The target is an ABC transporter substrate-binding protein from Actinomycetes, possibly a single domain of it.

Target sequence: MTGEVSDLFTDLTNLGTIFGVQEEAQKMIDKDKAELEGVENALKDQKKLRVAQIYREGDTLQAIGAGIEYDILKRAGADNVFTPDQKNFSDFFASTLTPEALAAENPEAIVFAAYDADHEQSTRDYLTKTFPDMPAVRENRIISVSTSDMFPGTQGNVKAVKHIASQLYPGAVK

Starting minibinder sequence: DEFLKEFKEILDEYLKESKKARDKYIKDLIELRKDAKKNGLSPEEIMEKLEEILEDYGQNEYTAFMKFRSKYQKLKLKFEKQ

Predicted structure:
Amino acid sequence: MTGEVSDLFTDLTNLGTIFGVQEEAQKMIDKDKAELEGVENALKDQKKLRVAQIYREGDTLQAIGAGIEYDILKRAGADNVFTPDQKNFSDFFASTLTPEALAAENPEAIVFAAYDADHEQSTRDYLTKTFPDMPAVRENRIISVSTSDMFPGTQGNVKAVKHIASQLYPGAVK
Amino acid sequence: DEFLKEFKEILDEYLKESKKARDKYIKDLIELRKDAKKNGLSPEEIMEKLEEILEDYGQNEYTAFMKFRSKYQKLKLKFEKQ
């Protein structure tokens, strides 16, 4: 399993074959490609916001800078402040992040994954309490996605790209 | 060595949850195949149910992975301070 949104198309093809619904699987692939191309085209001339992708669990804060999660942000038109060129992200796409380091990046938006409503609210509360002067917090550009949307090879990957893009650039992407 | 012992514990926890997610995914696929045959589901209905099954699998699996990743990062920090 690779860490790119396009891996979805192989998985859809395989499931379509297993269940004998290859035509319906291909129609979904075509729709997904068109939706991803639509986002790309809508944003081709857009000045990109600086985005920090994070994950918080308990008292642990992580920067996410590689893998499928990074590819989703890239396709959503984010200028992710944490990138695969930084060697810190070779261990499962993440690195420990201090609050001071996040504040120093001073991002215009934050994207994070959550597995339930309590986890989402806890992460939002942490960010708003800890970083009241950060542009992402002042402008309320704090975007959550479900963990299922970050699992490689699902329709959730396309949904996440569209959702994040629409929140970052509401005038350009619906 | 103590790092490897603690890593094995968090890895075993993840592998247990991952197996549970995969077993449920396989069970759900088998039940869909039975349901499709019994009730004559259309190809469109089959695709819709497949997406629901994959969404549930992704939720279970990736939640387990993200929690493992968080514990791993905390473990790395603990032993870097030593």
């Amino acid at each position: 399993m690779t860490g790119e949104v396009s891996d979805l198309f192989t998985d859809l093809t395989n499931l379509g074959t297993i269940f004998g619904v290859q035509e319906e699987a291909q129609k979904m692939i075509d729709k997904d490609k068109a939706e991803l191309e639509g986002v790309e085209n809508a944003l081709k001339d857009q000045k990109k916001l600086r985005v920090a992708q994070i994950y918080r669990e308990g008292d642990t804060l992580q920067a996410i800078g590689a893998g499928i999660e990074y590819d989703i942000l890239k396709r959503a038109g984010a200028d992710n402040v944490f990138t695969p060129d930084q060697k810190n992200f070779s261990d499962f796409f993440a690195s420990t992040l201090t609050p001071e380091a996040l504040a120093a990046e001073n991002p215009e938006a934050i994207v994070f994954a959550a597995y339930d409503a309590d986890h989402e609210q806890s992460t939002r509360d942490y960010l708003t309490k800890t970083f009241p002067d950060m542009p992402a917090v002042r402008e309320n550009r704090i975007i959550s996605v479900s963990t299922s949307d970050m699992f490689p090879g699902t329709q959730g990957n396309v949904k996440a790209v569209k959702h994040i893009a629409s929140q970052l650039y509401p005038g350009a992407v619906k | 060595d103590e790092f490897l012992k603690e890593f094995k514990e968090i890895l075993d926890e993840y592998l247990k949850e991952s197996k549970k997610a995969r077993d449920k995914y396989i069970k759900d696929l088998i039940e869909l195949r039975k349901d499709a045959k019994k009730n004559g589901l259309s190809p469109e209905e089959i695709m819709e149910k497949l997406e629901e099954i994959l969404e549930d699998y992704g939720q279970n699996e990736y939640t387990a992975f993200m929690k493992f990743r968080s514990k791993y990062q905390k473990l790395k920090l603990k032993f870097e301070k030593q």

All structures and effects on binding described here are computational predictions, not measurements.

Provided E51L, L54M and Q59R are present, the binder's hold on the target is predicted to tighten. On the binder's second helix, M54 reaches target L12 as well as L15, plausibly because methionine is longer and more flexible than leucine. R59 gives up the glutamine's hydrogen bonds around target T147 and lies against F151, while L51 keeps target Q155 but loses M28. The substitutions share the credit, and this variant becomes the reference.

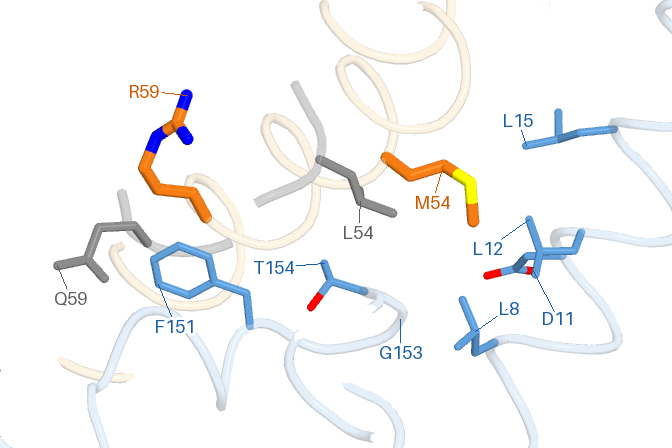
L54M and Q59R near target L12, L15 and F151, with old side chains gray, new ones orange and target residues blue. Throughout, dashed lines are the polar contacts of just the one model drawn; only those that persist from model to model count as bonds in the text.

Predicted binding under L29I, R59W, Y62F and F65V is impaired. I29, on the first helix, loses target L15, and the small V65 keeps target F92 but not M1 or F93. F62, lacking the hydroxyl, leaves target M1 and T147 and meets E69, while W59 still rests on target F151. Thinner packing may explain the decline, and the reference stays.

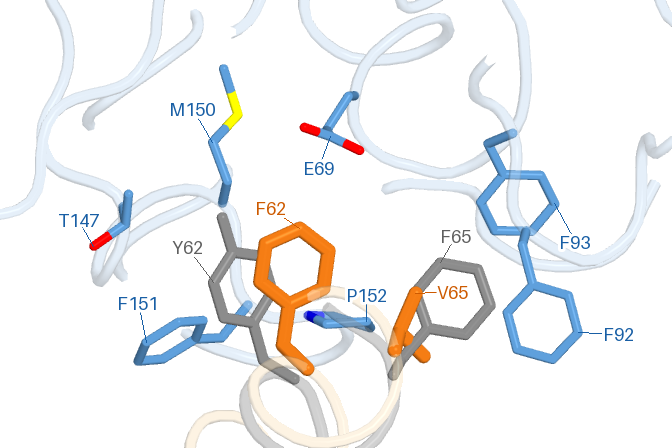
Y62F and F65V with target F92, F93, T147, M150 and F151.

With I46L, M54F, Y62H and L77I, modelled binding goes down. Binder Y62 spans target M1, T147, M150, F151 and P152, whereas the smaller, more polar histidine retains only F151. F54 trades target L12 for D11 and G153, and L46 and I77 keep their predecessors' partners. The losses at positions 62 and 54 are the likelier causes, and none of these substitutions is kept.

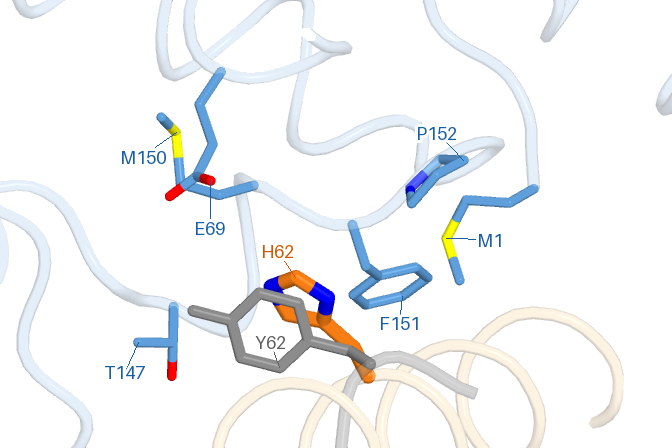
Y62H with target M1, T147, M150, F151 and P152.

K38E, E55F, E61M and F65M are expected to leave binding about as it is. F55 gains contact with target S148, F151 and T154, but M61 loses target M1, and M65 exchanges target M1, F92 and F93 for D91. Binder position 38 has no lasting contact either way. Gains and losses may cancel, or these positions may matter little; the reference is unchanged.

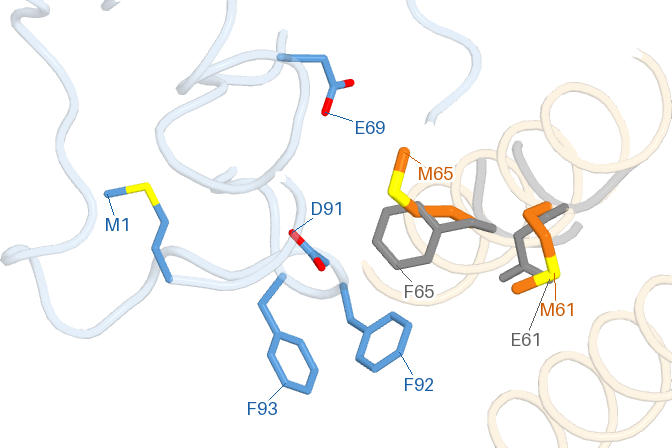
F65M and E61M with target M1, D91, F92 and F93.

Provided the binder carries I46H, F65I, R69A and L77R, its predicted hold loosens sharply. Alanine removes the salt bridge from binder R69 to target E69, along with contact to A94. H46 puts a polar ring against the greasy target F19 and V21, I65 loses target F92, and R77 only grazes target T96. The missing charge pair and the polar ring are both plausible costs, and the variant is dropped.

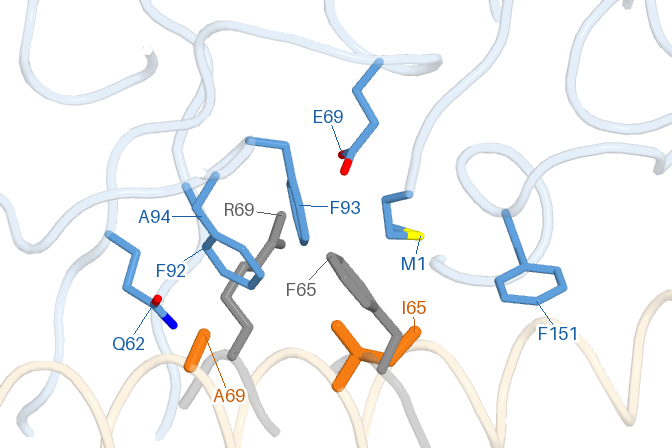
R69A and F65I with target E69, F92, F93 and A94.

Under Y14T, L32Y and R69A, computed binding is impaired. On the first helix, Y32 still meets target F19, and T14 loses only a marginal contact with target M1. A69 gains a backbone hydrogen bond to target Q62 but again cannot pair with E69. This repeat points toward the arginine without isolating it, and the reference keeps R69.

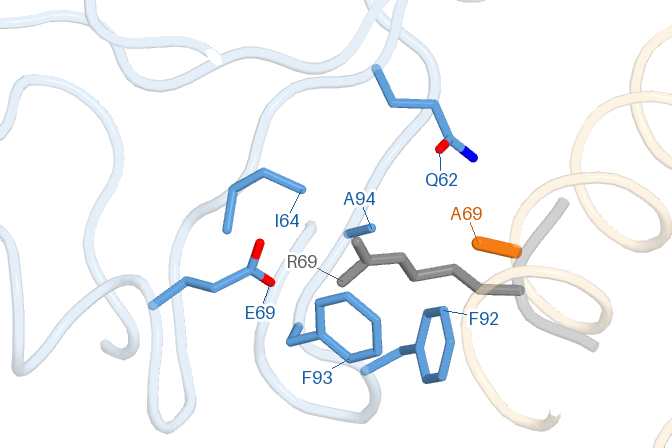
R69A with target Q62, E69, F92 and A94.

With E55V, F65I, Q73N and L77D, predicted binding stays roughly put. The shorter N73 loses the glutamine's hydrogen bonds to target A94 and T96, I65 has no stable partner, and D77 scarcely reaches target T96. V55 settles against target T154, and binder Y62 gains a hydrogen bond to target E69. The lost contacts appear dispensable in this setting, but the variant does not replace the reference.

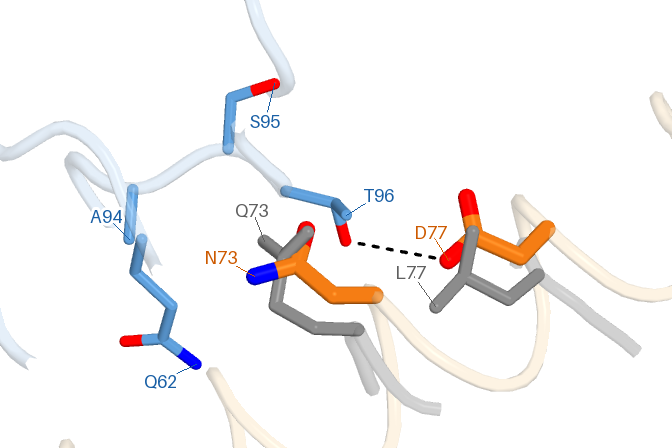
Q73N and L77D with target Q62, A94, S95 and T96.

L32M, R33Y, F65L and F68V are modelled as leaving binding much the same. M32 and Y33 both stay on target F19, offering hydrophobic surface to its ring. L65 falls out of steady contact, and V68 moves from target F92 to F93. The binder apparently can do without rings at positions 65 and 68, though the reference retains both.

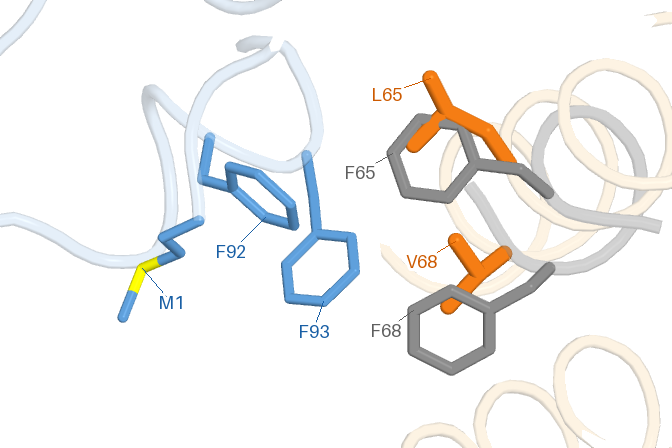
F65L and F68V with target M1, F92 and F93.

Provided L50F, E55S, Y62L and F68I are present, the hold is expected to loosen greatly. F50 adds target L12 and V21 to L15 and F19, L62 loses target P152, and S55 and I68 make only glancing contacts. The contacts alone hardly explain so large a decline. A bulky ring at binder position 50 may disturb how the helix sits, or leucine may be a poor substitute for the flat tyrosine at 62. The reference stands.

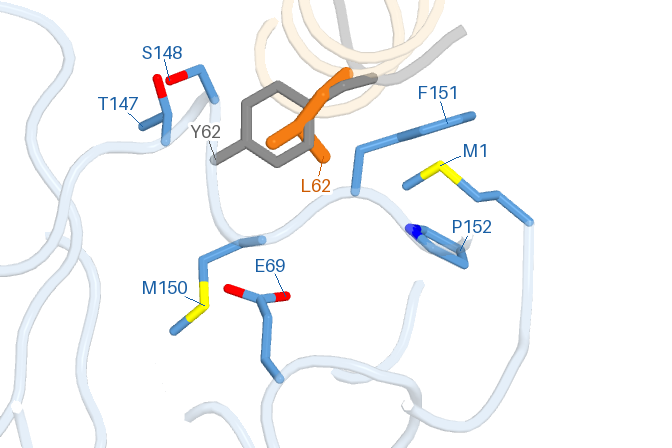
Y62L with target M1, T147, M150, F151 and P152.

Modelled binding under I46A, F65Y, R69Y and K76R is severely impaired. A46 is too short for target F19 and only brushes V21. Y69 forms hydrogen bonds to the backbone of target A94, S95 and T96 but forfeits the salt bridge with E69. Y65 keeps only target F93, and R76 remains peripheral. The new bonds seem not to repay the lost charge pair and hydrophobic packing, and nothing carries forward.

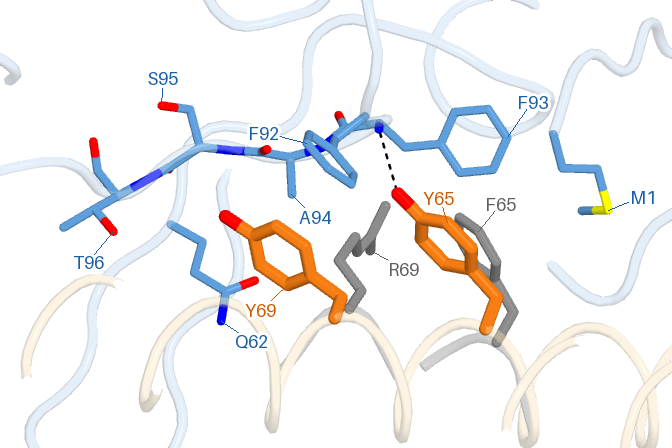
R69Y and F65Y with target F92, F93, A94, S95 and T96.

With E17Q, E61M, S70N and Q73N, computed binding barely moves. N70 gains a hydrogen bond to target Q62, while N73 again gives up the glutamine's bonds and M61 loses target M1. Binder position 17 stays clear of the interface. The polar network around binder position 73 looks adaptable, and the reference remains.

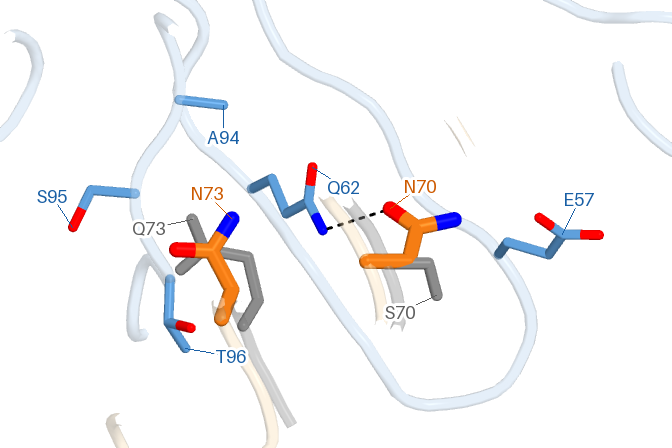
Q73N and S70N with target Q62, A94, S95 and T96.

R33Y, F65Y and F68L are predicted to leave binding about level. Y33 and L68 preserve contact with target F19 and F92, respectively. Y65 keeps target M1 and F93 and forms a hydrogen bond to the backbone of F92. Its tolerance here suggests that the decline in the earlier F65Y variant involved the accompanying substitutions. None is adopted.

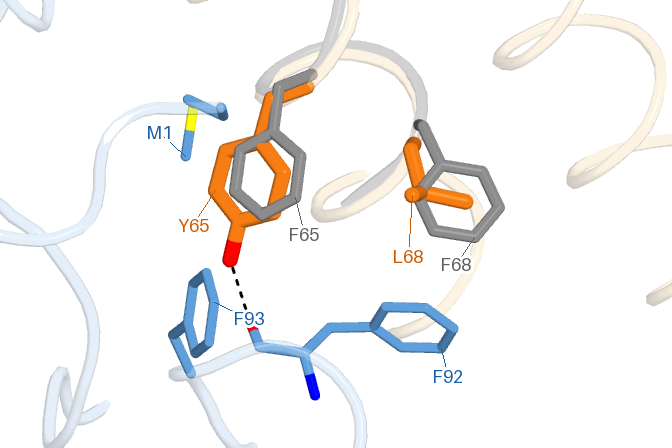
F65Y and F68L with target M1, F92 and F93.

Provided S18Q, L50I, S70F and Y72S are present, the modelled hold tightens. The branched I50 meets target L15 and F19 just as leucine does, and S72 still touches target F92. F70 only skims target E57 and T60, and Q18 has no steady partner. Binder R69 gains a hydrogen bond to target Q62, but other contacts disappear, so the source of the improvement is unclear. This variant becomes the reference, with all four substitutions.

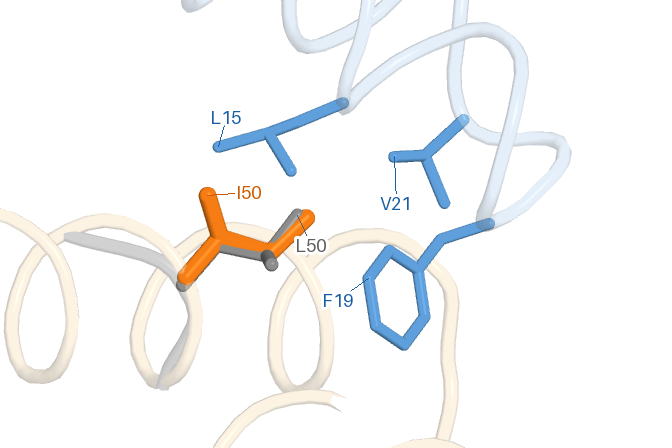
L50I with target L15, F19 and V21.

Predicted binding under I50L, M54F, R59E and S72Y is greatly impaired. L50 and Y72 restore earlier residues, with L50 keeping the same partners and Y72 bonding to target D91. F54 again loses target L12, despite spreading toward F151, G153 and T154. E59 leaves target F151 for S148; a negative charge should suit an aromatic ring less well than arginine does. The wider contact of F54 brings no rescue, and the reference is retained.

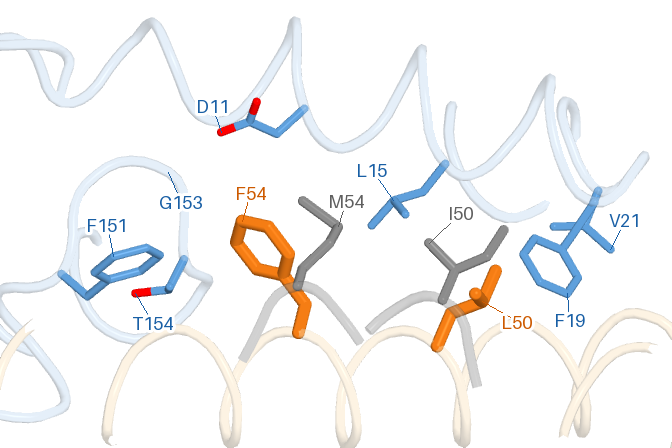
M54F and I50L with target D11, L15, F19 and F151.

With M54L, R59E, M66F and F70S, expected binding falls steeply. L54 retreats from target L12, and E59 loses target F151. F66 adds target T147 to Y55, while S70 makes only faint contacts. Binder R69 also loses its hydrogen bond to target Q62. The result again favors M54 and R59 without separating their contributions, and both stay in the reference.

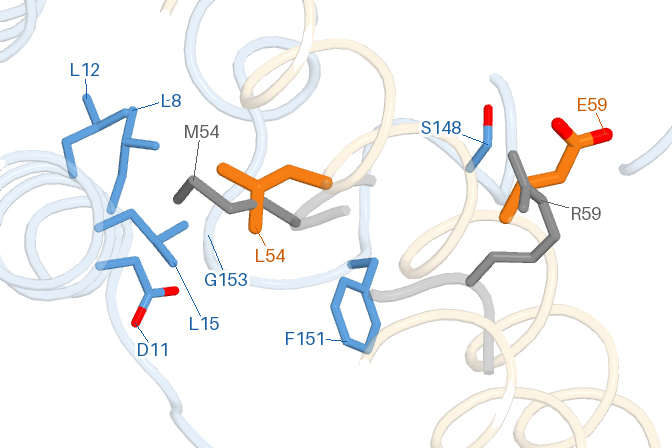
M54L and R59E with target L12, L15, S148 and F151.

L32Q, I50F, F65Q and R69I are computed to weaken binding greatly. The polar Q32 leaves target F19, F50 loses target L15, and Q65 hardly reaches the target. I69 contacts target F92, F93 and A94 but can form neither the salt bridge to E69 nor the hydrogen bond to Q62. The whole binder shifts, perhaps because both the hydrophobic patch and the charge pair are disrupted. The variant is set aside.

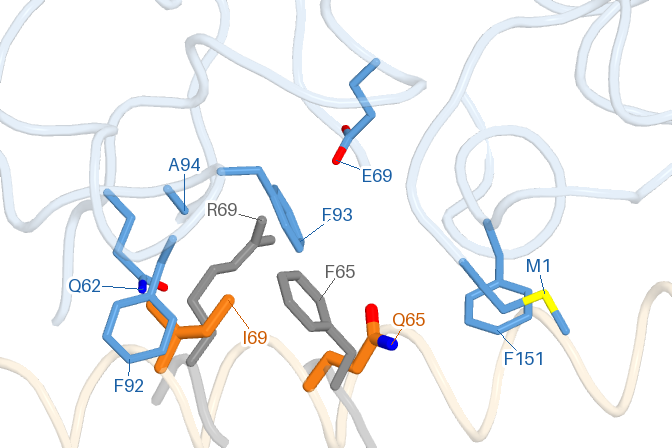
R69I and F65Q with target Q62, E69, F92 and F93.

Provided the binder has F7A, R33Y, I46V and M47L, its predicted hold stays about the same. V46 keeps target F19 and V21, and L47 keeps target E24 and A25, as might be expected of similar nonpolar side chains. Y33 trades a hydrogen bond to the backbone of target I18 for contact with F19. A7 loses target F92, which binder L11 now touches. The reference is unchanged.

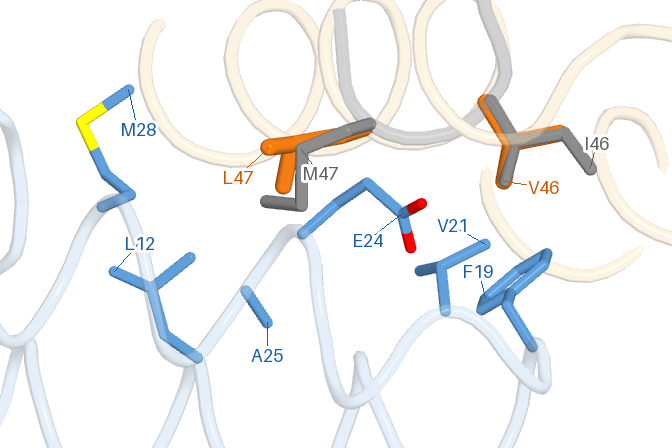
M47L and I46V with target F19, V21, E24 and A25.

The best design overall carries S18Q, L50I, E51L, L54M, Q59R, S70F and Y72S. It is predicted to bind far better than the starting design, with a confidently modelled interface.

Final sequence: DEFLKEFKEILDEYLKEQKKARDKYIKDLIELRKDAKKNGLSPEEIMEKILEIMEDYGRNEYTAFMKFRFKSQKLKLKFEKQ

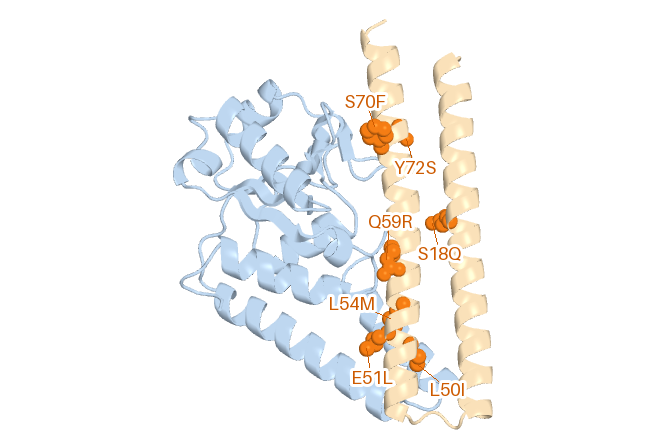
The whole final complex, with the target pale blue, the binder pale orange and side chains that differ from the start as orange spheres.

The predictions favor a long second helix that joins hydrophobic packing to a charge pair, although every variant combines substitutions and so each preference is an inference. Target L12, L15, F19 and V21 appear to want medium-sized nonpolar partners: leucine at binder position 29, leucine or methionine at 32, isoleucine or valine at 46, isoleucine or leucine at 50, and methionine at 54. Around target F151 and M150, the favored residues are binder R59 and Y62. Binder R69 supplies the positive charge for target E69 and a hydrogen bond to Q62.

Binder positions 33, 61, 65, 68 and 73 accept some variation with little predicted change. The substitutions to avoid are those seen only in variants with weaker predicted binding, chiefly phenylalanine at 50 or 54, glutamate at 59, glutamine at 32, alanine or histidine at 46, and every tested replacement of Y62 or R69.